# Fitting an antibody to a LysR family regulator

A surface that mixes positive and negative charges with polar and greasy side chains poses a chemical problem: whatever a binder takes away from water, it must repay with a suitable partner. Here that surface spans helices, strands and loops of a LysR family transcriptional regulator from Pseudomonas sp. v388, and the binder is an antibody Fv.

Target sequence: MSTVSVGGSESRQMPTFLKRVDLAKLIVFMTVFRERNVSTAALRLGVTQPAVSNCLRDLRHDFADDLFLRMQGMMKPTPKAEAIAAALLPGLEILSHAVMSFASPMWCQTLEIPCMERHGVR

Starting antibody: VH: QVQLQQPGAELVMPGASVKLSCKASGYTFTRYYMHWVKQRPGEGLEWIGEIHVNYEVTNDNQKFKGKATLTVDKSSSTAYMQLSSLTSEDSAVYYCARADIDNYLDNAMDYWGQGTSVTVSS VL: DIQMTQSPSSLSASLGGKVTITCKASQDINGQLAWYQHKPGKGPRLLIHYTSTLQPGIPSRFSGSGSGRDYSFSISNLEPVDIATYYCLQDYSNTTFGAGTKLELK

Modelled complex:
Amino acid sequence: MSTVSVGGSESRQMPTFLKRVDLAKLIVFMTVFRERNVSTAALRLGVTQPAVSNCLRDLRHDFADDLFLRMQGMMKPTPKAEAIAAALLPGLEILSHAVMSFASPMWCQTLEIPCMERHGVR
Amino acid sequence: QVQLQQPGAELVMPGASVKLSCKASGYTFTRYYMHWVKQRPGEGLEWIGEIHVNYEVTNDNQKFKGKATLTVDKSSSTAYMQLSSLTSEDSAVYYCARADIDNYLDNAMDYWGQGTSVTVSS
Amino acid sequence: DIQMTQSPSSLSASLGGKVTITCKASQDINGQLAWYQHKPGKGPRLLIHYTSTLQPGIPSRFSGSGSGRDYSFSISNLEPVDIATYYCLQDYSNTTFGAGTKLELK
């Protein structure tokens, strides 16, 4: 049988896995994927380079893949990292818009989210 | 015990090619980059390039494009560098050095071979 | 390419003394600076990476500091085994060594 499957009894494992996969770690992953550079990703996230590095090490374990090849300061994604990013981006966009639609007006302007549109205005 | 074994010397003819070996032992070969570094007599160290052992992806110093080709044989835990079209300027000591792929902070080369002295006869 | 200007090119110091070697990068390298020791007939040895992180097994009399473009490396309580050439290396963009500093003891 498949080593990676979500079935009836196995669907009870999904909430436990999501508890382990921190949203902040997924944001770090997507930021490194976009920036292709650990130092730039750290700057954008307002954290240290060691913090980004430790987070990537944790994700390597969680996804059982190297995720990025560091080649002279650039992060080249593996084929699995590309697949993960493609799967995650729509979900993170949905989550971001959902959470920010209830944020203060200041955050909507800063994040360029049309808060009024998300609340049925416009 | 970590070891990077390199032949001590190679004597080669001008215009020929030579394939330098670096045999790794005492660690998981596929969890490291392998770097190659050149030192001409009386001169400093010069980086040639690197290869990600597991994915066999290279990043070379532009100066050595067409001169140096990096490969690995995972079954024998051996890294290779082929130098082509040899001239007297290629007479040097060539080192291999490993760098941990789990180090996202830098390319620290934490273990080095003893070097191969290549002499291109005139 | 990022150029590394290492100073001095050579120096002579007494046993038990302290020396400082500097490297200046042609641009900000965000702390991605390492120091290597090289003795004739042997492979180089990593001493310090990421500006100030001592490699395991390296005595604490070796130290590094700096930021941006300006970095320093120091050896205190000099011993005869410290006779070597020392190189800085940046790996922020490609990999570039400094020209080296030859250390001799009086």

All structures and binding outcomes here are computed from models, not measured. Numbering is sequential along each chain, rather than following an antibody scheme. Heavy-chain and light-chain residues are the antibody's; their contact partners are the target's. Each variant is built on, and compared with, the best design so far, called the baseline. The starting antibody has no reliably modelled binding position.

## 1. Light-chain Asn30His

Should the Asn30His variant bind worse than the baseline?

Prediction: No, it should bind far better. The model now places the antibody with confidence. His30, in CDR-L1, rests against target Ser39 and hydrogen-bonds through its backbone to Gln49. Its polar ring may suit this polar patch, although there are no dependable earlier contacts to compare. This variant becomes the baseline.

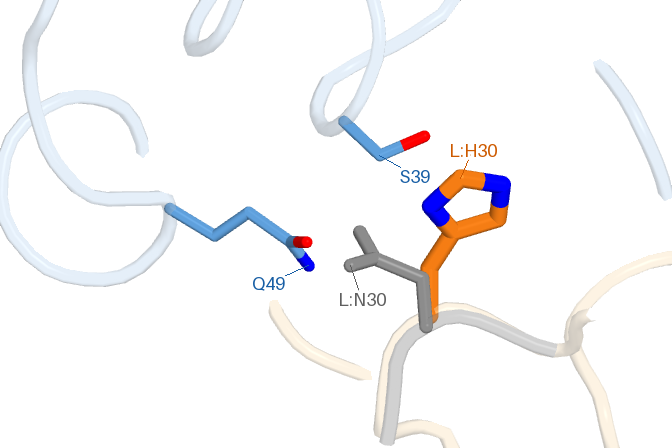
Light-chain Asn30His with target Ser39 and Gln49, showing the old side chain in gray, the new in orange and target residues in blue. Each close-up shows one of several predicted models, with close polar atoms joined by dashes; the discussion ignores those that don't recur across predictions.

## 2. Light-chain Asn94Ser

Can you say whether Asn94Ser raises binding?

Prediction: It doesn't; modelled binding is about flat. In CDR-L3, asparagine only brushes target Gln72 and Gly73, and serine brushes Gly73 alone. Little seems to be at stake in this exchange of small polar residues. The baseline stands.

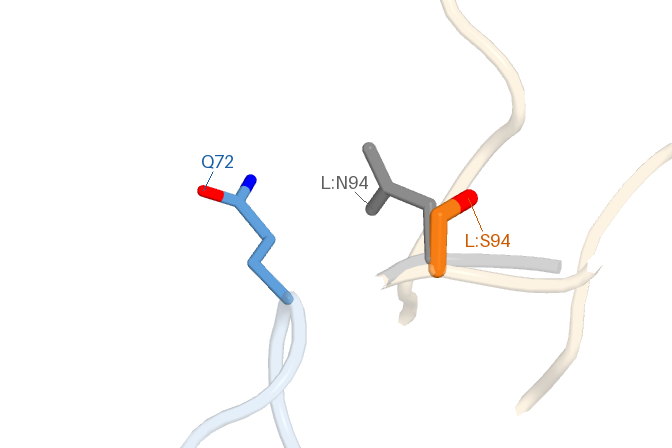
Light-chain Asn94Ser with target Gln72.

## 3. Light-chain Tyr50His

Would the Tyr50His variant bind less well than the baseline?

Prediction: Yes, less well. Tyr50, in CDR-L2, lies against target Gln49 and Pro50 and hydrogen-bonds to Gln49, whereas histidine merely grazes Gln49. The smaller ring probably lacks the reach and broad face needed to cover the proline. Tyrosine stays.

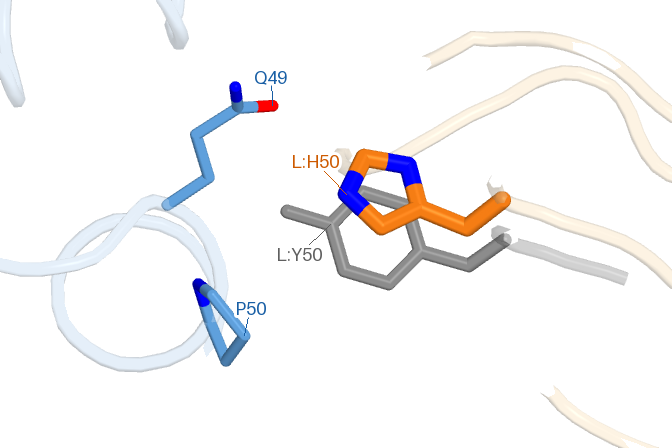
Light-chain Tyr50His with target Gln49 and Pro50.

## 4. Heavy-chain Asp106Tyr

How does Asp106Tyr alter recognition of the target?

Prediction: Recognition worsens. Either residue at this CDR-H3 position makes a backbone hydrogen bond to target Arg70, so the direct contact offers no explanation. Elsewhere, heavy-chain Arg31 loses its salt bridge with Asp66 and light-chain Tyr50 leaves Gln49, despite new packing on Met71 and Val38. Adding bulk or removing negative charge may unsettle the loop. Aspartate stays.

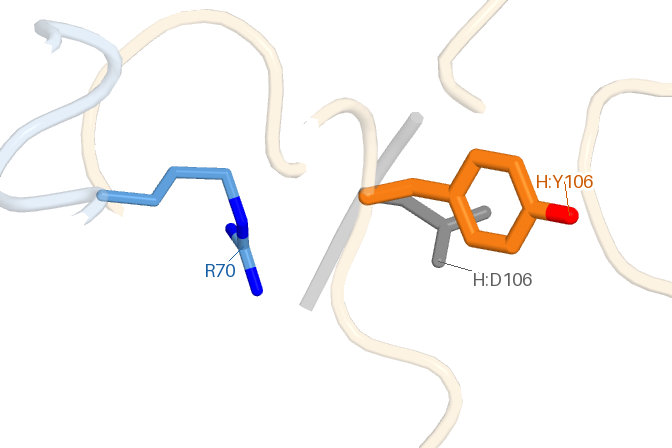
Heavy-chain Asp106Tyr with target Arg70.

## 5. Heavy-chain Glu50Lys

Does the Glu50Lys variant still hold onto the target as well as the baseline?

Prediction: Yes, about as well. Glu50, in CDR-H2, hardly meets target Arg70 and Met71. Lysine hydrogen-bonds to the Arg70 backbone and packs against Met71, as do heavy-chain Tyr33 and Asn59 in the latter case. However, heavy-chain Asn103, Asp106 and Asn107 lose their hydrogen bonds to Arg70. Gains and losses plausibly cancel, and the baseline stands.

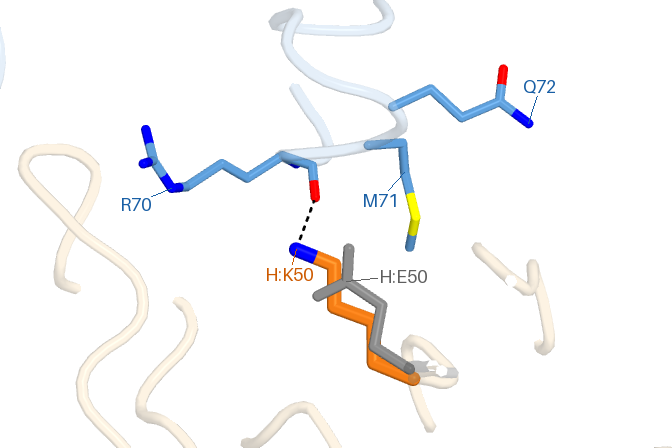
Heavy-chain Glu50Lys with target Arg70, Met71 and Gln72.

## 6. Heavy-chain Asn107Asp and light-chain Ser93Arg

Should the variant with Asn107Asp and Ser93Arg bind worse than the baseline?

Prediction: No, it should bind better. In CDR-H3, Asn107's hydrogen bond to target Arg70 becomes a salt bridge from Asp107, which adds negative charge with little change in shape. Backbone bonds to Arg70 shift from heavy-chain Asn103 and Asp106 to Tyr104 and Leu105. In CDR-L3, Ser93 skims Gly73, and its replacement skims Gln72. The salt bridge is an attractive explanation, but neither substitution is tested alone. Both enter the baseline.

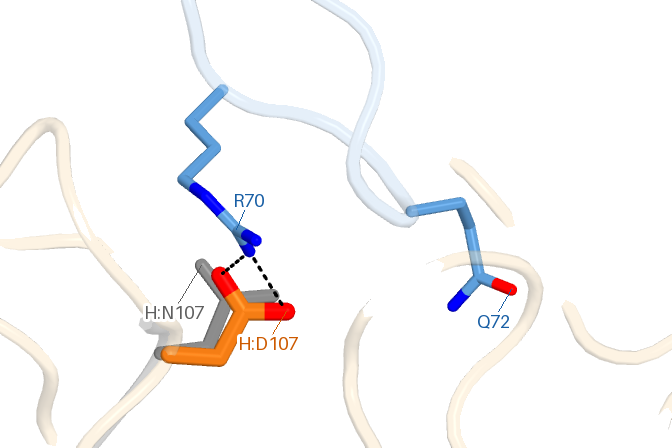
Heavy-chain Asn107Asp with target Arg70 and Gln72.

## 7. Light-chain Tyr92Ser

Can you say whether Tyr92Ser raises binding?

Prediction: It doesn't; computed binding stays about level. This CDR-L3 tyrosine only grazes target Asn37, Ser39, Gln72 and Gly73, and serine still grazes the last two. A ring so loosely engaged apparently contributes little. Heavy-chain Arg31 also loses its salt bridge with Asp66, without evident cost. The baseline stands.

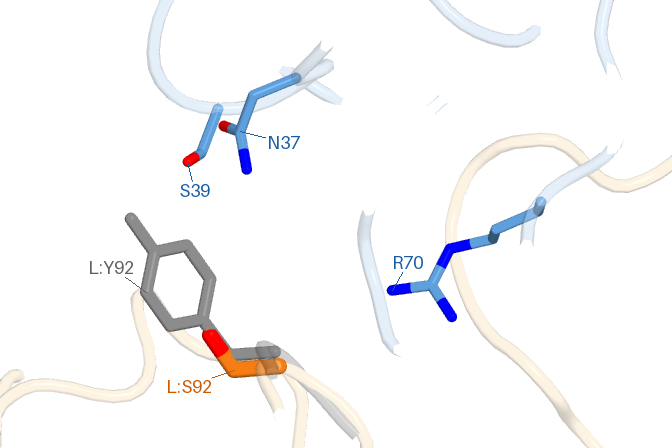
Light-chain Tyr92Ser with target Asn37, Ser39 and Arg70.

## 8. Heavy-chain Ile101Thr

Would the Ile101Thr variant bind less well than the baseline?

Prediction: No, it would bind better. Ile101, in CDR-H3, scarcely reaches target Asp66. Threonine hydrogen-bonds to Arg60 through both backbone and side chain. It keeps isoleucine's branching but supplies a hydroxyl, which likely suits these charged surroundings better than hydrocarbon does. Although the salt bridge between heavy-chain Arg31 and Asp66 disappears, this variant becomes the baseline.

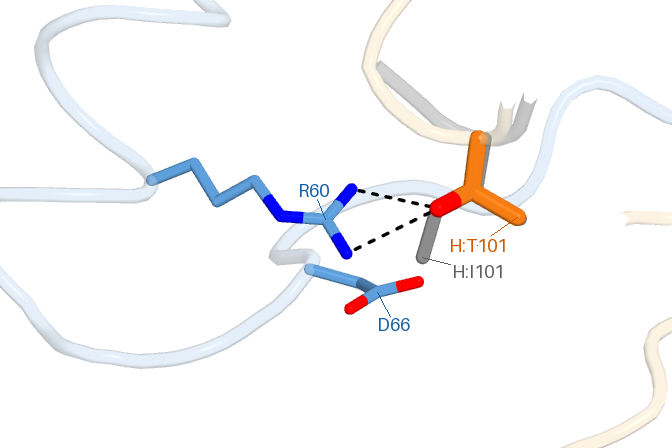
Heavy-chain Ile101Thr with target Arg60 and Asp66.

## 9. Heavy-chain Asn59Trp

How does Asn59Trp alter recognition of the target?

Prediction: Recognition is essentially unchanged. Asn59, in CDR-H2, packs against target Met71 and Gln72 and hydrogen-bonds to Gln72. Tryptophan keeps the packing but drops the bond, while heavy-chain Glu50 and light-chain Thr95 gain bonds to Gln72, perhaps compensating. Asparagine stays.

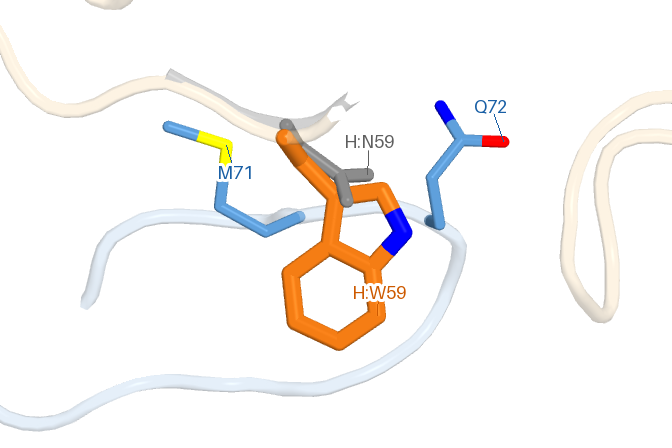
Heavy-chain Asn59Trp with target Met71 and Gln72.

## 10. Heavy-chain Asn59Gln

Does the Asn59Gln variant still hold on as well as the baseline?

Prediction: Yes, about equally well. The longer amide preserves asparagine's contacts with target Met71 and Gln72 and adds a hydrogen bond to Lys76. That bond may do little more than replace one to water. With tryptophan also tolerated, this position seems permissive. The baseline stands.

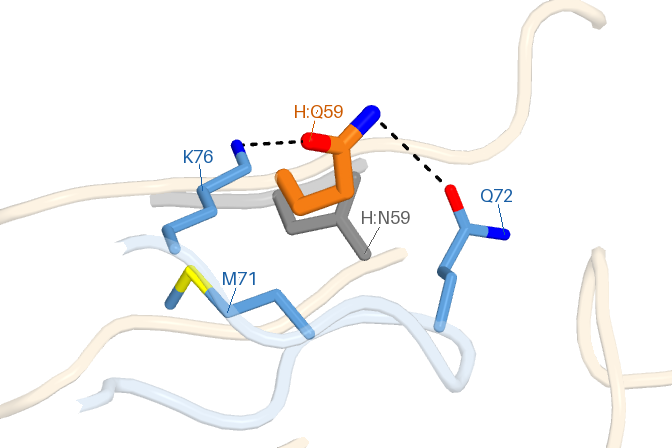
Heavy-chain Asn59Gln with target Met71, Gln72 and Lys76.

## 11. Heavy-chain Tyr104Phe and Leu105Ile

Should the variant with Tyr104Phe and Leu105Ile bind worse than the baseline?

Prediction: Yes, worse. In CDR-H3, Tyr104 nestles among target Ser53, Leu56, Arg57, Phe68 and Met75 and hydrogen-bonds to the Asp66 backbone. Phenylalanine, lacking the hydroxyl, loses that bond and the Phe68 and Met75 contacts, while meeting Arg60. Ile105 keeps leucine's packing on Gln49 and Pro50, but its backbone bond moves from Ser53 to Arg70. Several CDR-H2 contacts also go. The hydroxyl may anchor the loop, though the two effects cannot be separated. Neither substitution is kept.

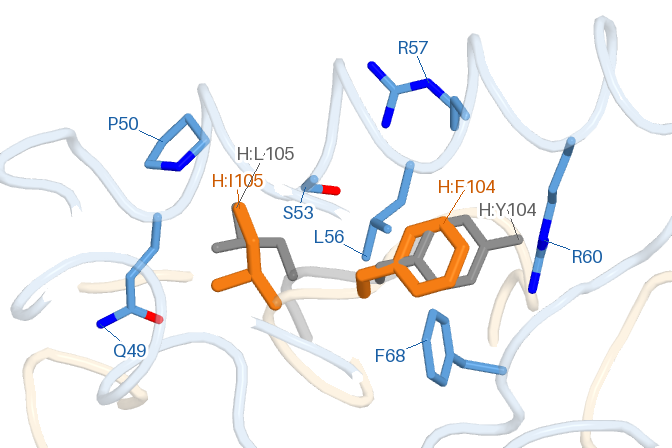
Heavy-chain Tyr104Phe and Leu105Ile with target Gln49, Pro50, Ser53, Leu56, Arg57, Arg60 and Phe68.

## 12. Heavy-chain Tyr33Ile and light-chain Asp91Thr

Can you say whether Tyr33Ile with Asp91Thr raises binding?

Prediction: It doesn't; it lowers modelled binding. Tyr33, in CDR-H1, packs against target Arg70 and Met71 and hydrogen-bonds to the Arg70 backbone; isoleucine hardly reaches either. In CDR-L3, neutral Thr91 keeps Asp91's backbone bond to Arg70 but loses its salt bridge. Both substitutions remove contacts with the same arginine, so either could be responsible. The baseline stands.

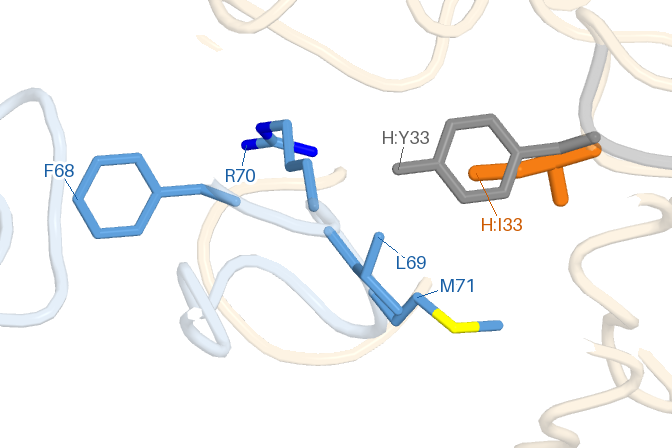
Heavy-chain Tyr33Ile with target Phe68, Leu69, Arg70 and Met71.

## 13. Heavy-chain Val57Gly and light-chain Tyr50Arg

Would the variant with Val57Gly and Tyr50Arg bind less well than the baseline?

Prediction: Yes, far less well. Val57, in CDR-H2, covers the greasy target residues Leu69 and Met71; glycine, without a side chain, only skims Met71. Arg50 gives up tyrosine's packing on Gln49 and Pro50 and finds no stable partner. Heavy-chain Tyr104 and Leu105 also lose their backbone bonds to Ser53. Losing packing on separate patches probably drives the drop, in unknown shares. Neither substitution is kept.

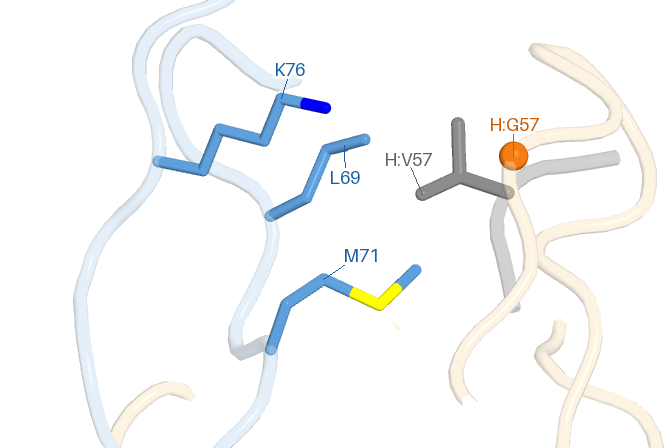
Heavy-chain Val57Gly with target Leu69, Met71 and Lys76.

## 14. Heavy-chain Tyr33Pro and light-chain Asn94Arg

How do Tyr33Pro and Asn94Arg together alter recognition of the target?

Prediction: Recognition worsens greatly. Pro33 keeps none of tyrosine's contacts with target Arg70 and Met71, and its constrained backbone may distort CDR-H1. Nearby CDR-H2 contacts with Asp66, Leu69 and Met71 are also lost. Arg94, like asparagine, just brushes Gln72. The contacts point toward the proline, but this pairing cannot establish that. The baseline stands.

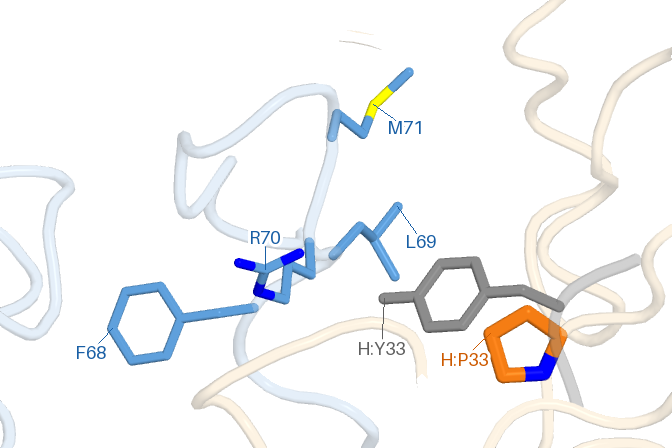
Heavy-chain Tyr33Pro with target Phe68, Leu69, Arg70 and Met71.

## What the target wants

The best design is variant 8, carrying light-chain Asn30His and Ser93Arg with heavy-chain Ile101Thr and Asn107Asp. It has a confidently modelled interface and is predicted to bind far better than the start.

Final antibody: VH: QVQLQQPGAELVMPGASVKLSCKASGYTFTRYYMHWVKQRPGEGLEWIGEIHVNYEVTNDNQKFKGKATLTVDKSSSTAYMQLSSLTSEDSAVYYCARADTDNYLDDAMDYWGQGTSVTVSS VL: DIQMTQSPSSLSASLGGKVTITCKASQDIHGQLAWYQHKPGKGPRLLIHYTSTLQPGIPSRFSGSGSGRDYSFSISNLEPVDIATYYCLQDYRNTTFGAGTKLELK

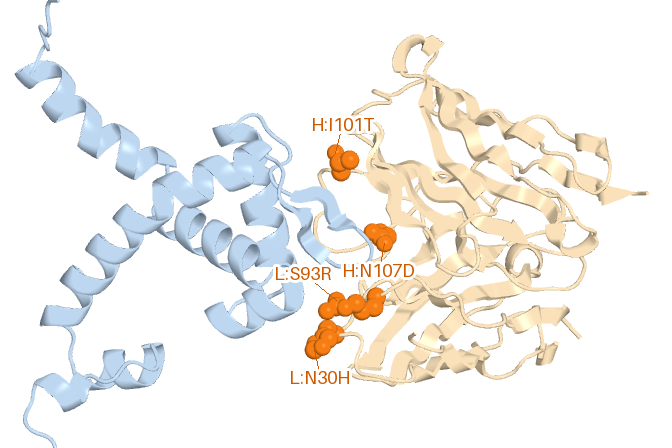
The final complex, with the target in pale blue, the antibody in pale orange and side chains that differ from the start as orange spheres.

The predictions favor acidic and polar partners for the target's arginines: heavy-chain Asp107 and light-chain Asp91 at Arg70, and heavy-chain Thr101 and Asp102 at Arg60. They favor tyrosines that both pack and hydrogen-bond at heavy-chain 33 and 104, and hydrophobic cover from heavy-chain Val57 over Leu69 and Met71. Around target Ser39, Gln49 and Pro50, they favor light-chain His30 and Tyr50 with heavy-chain Leu105. Of these, only His30, Tyr50 and Thr101 are supported by single substitutions; the rest rely on paired changes or modelled contacts.

Heavy-chain 50 and 59 and light-chain 92 and 94 tolerate the single substitutions tried, without predicted gain. The predictions argue against tyrosine at heavy-chain 106, stripping partners from Arg70, and giving up the well-packed tyrosines or the valine.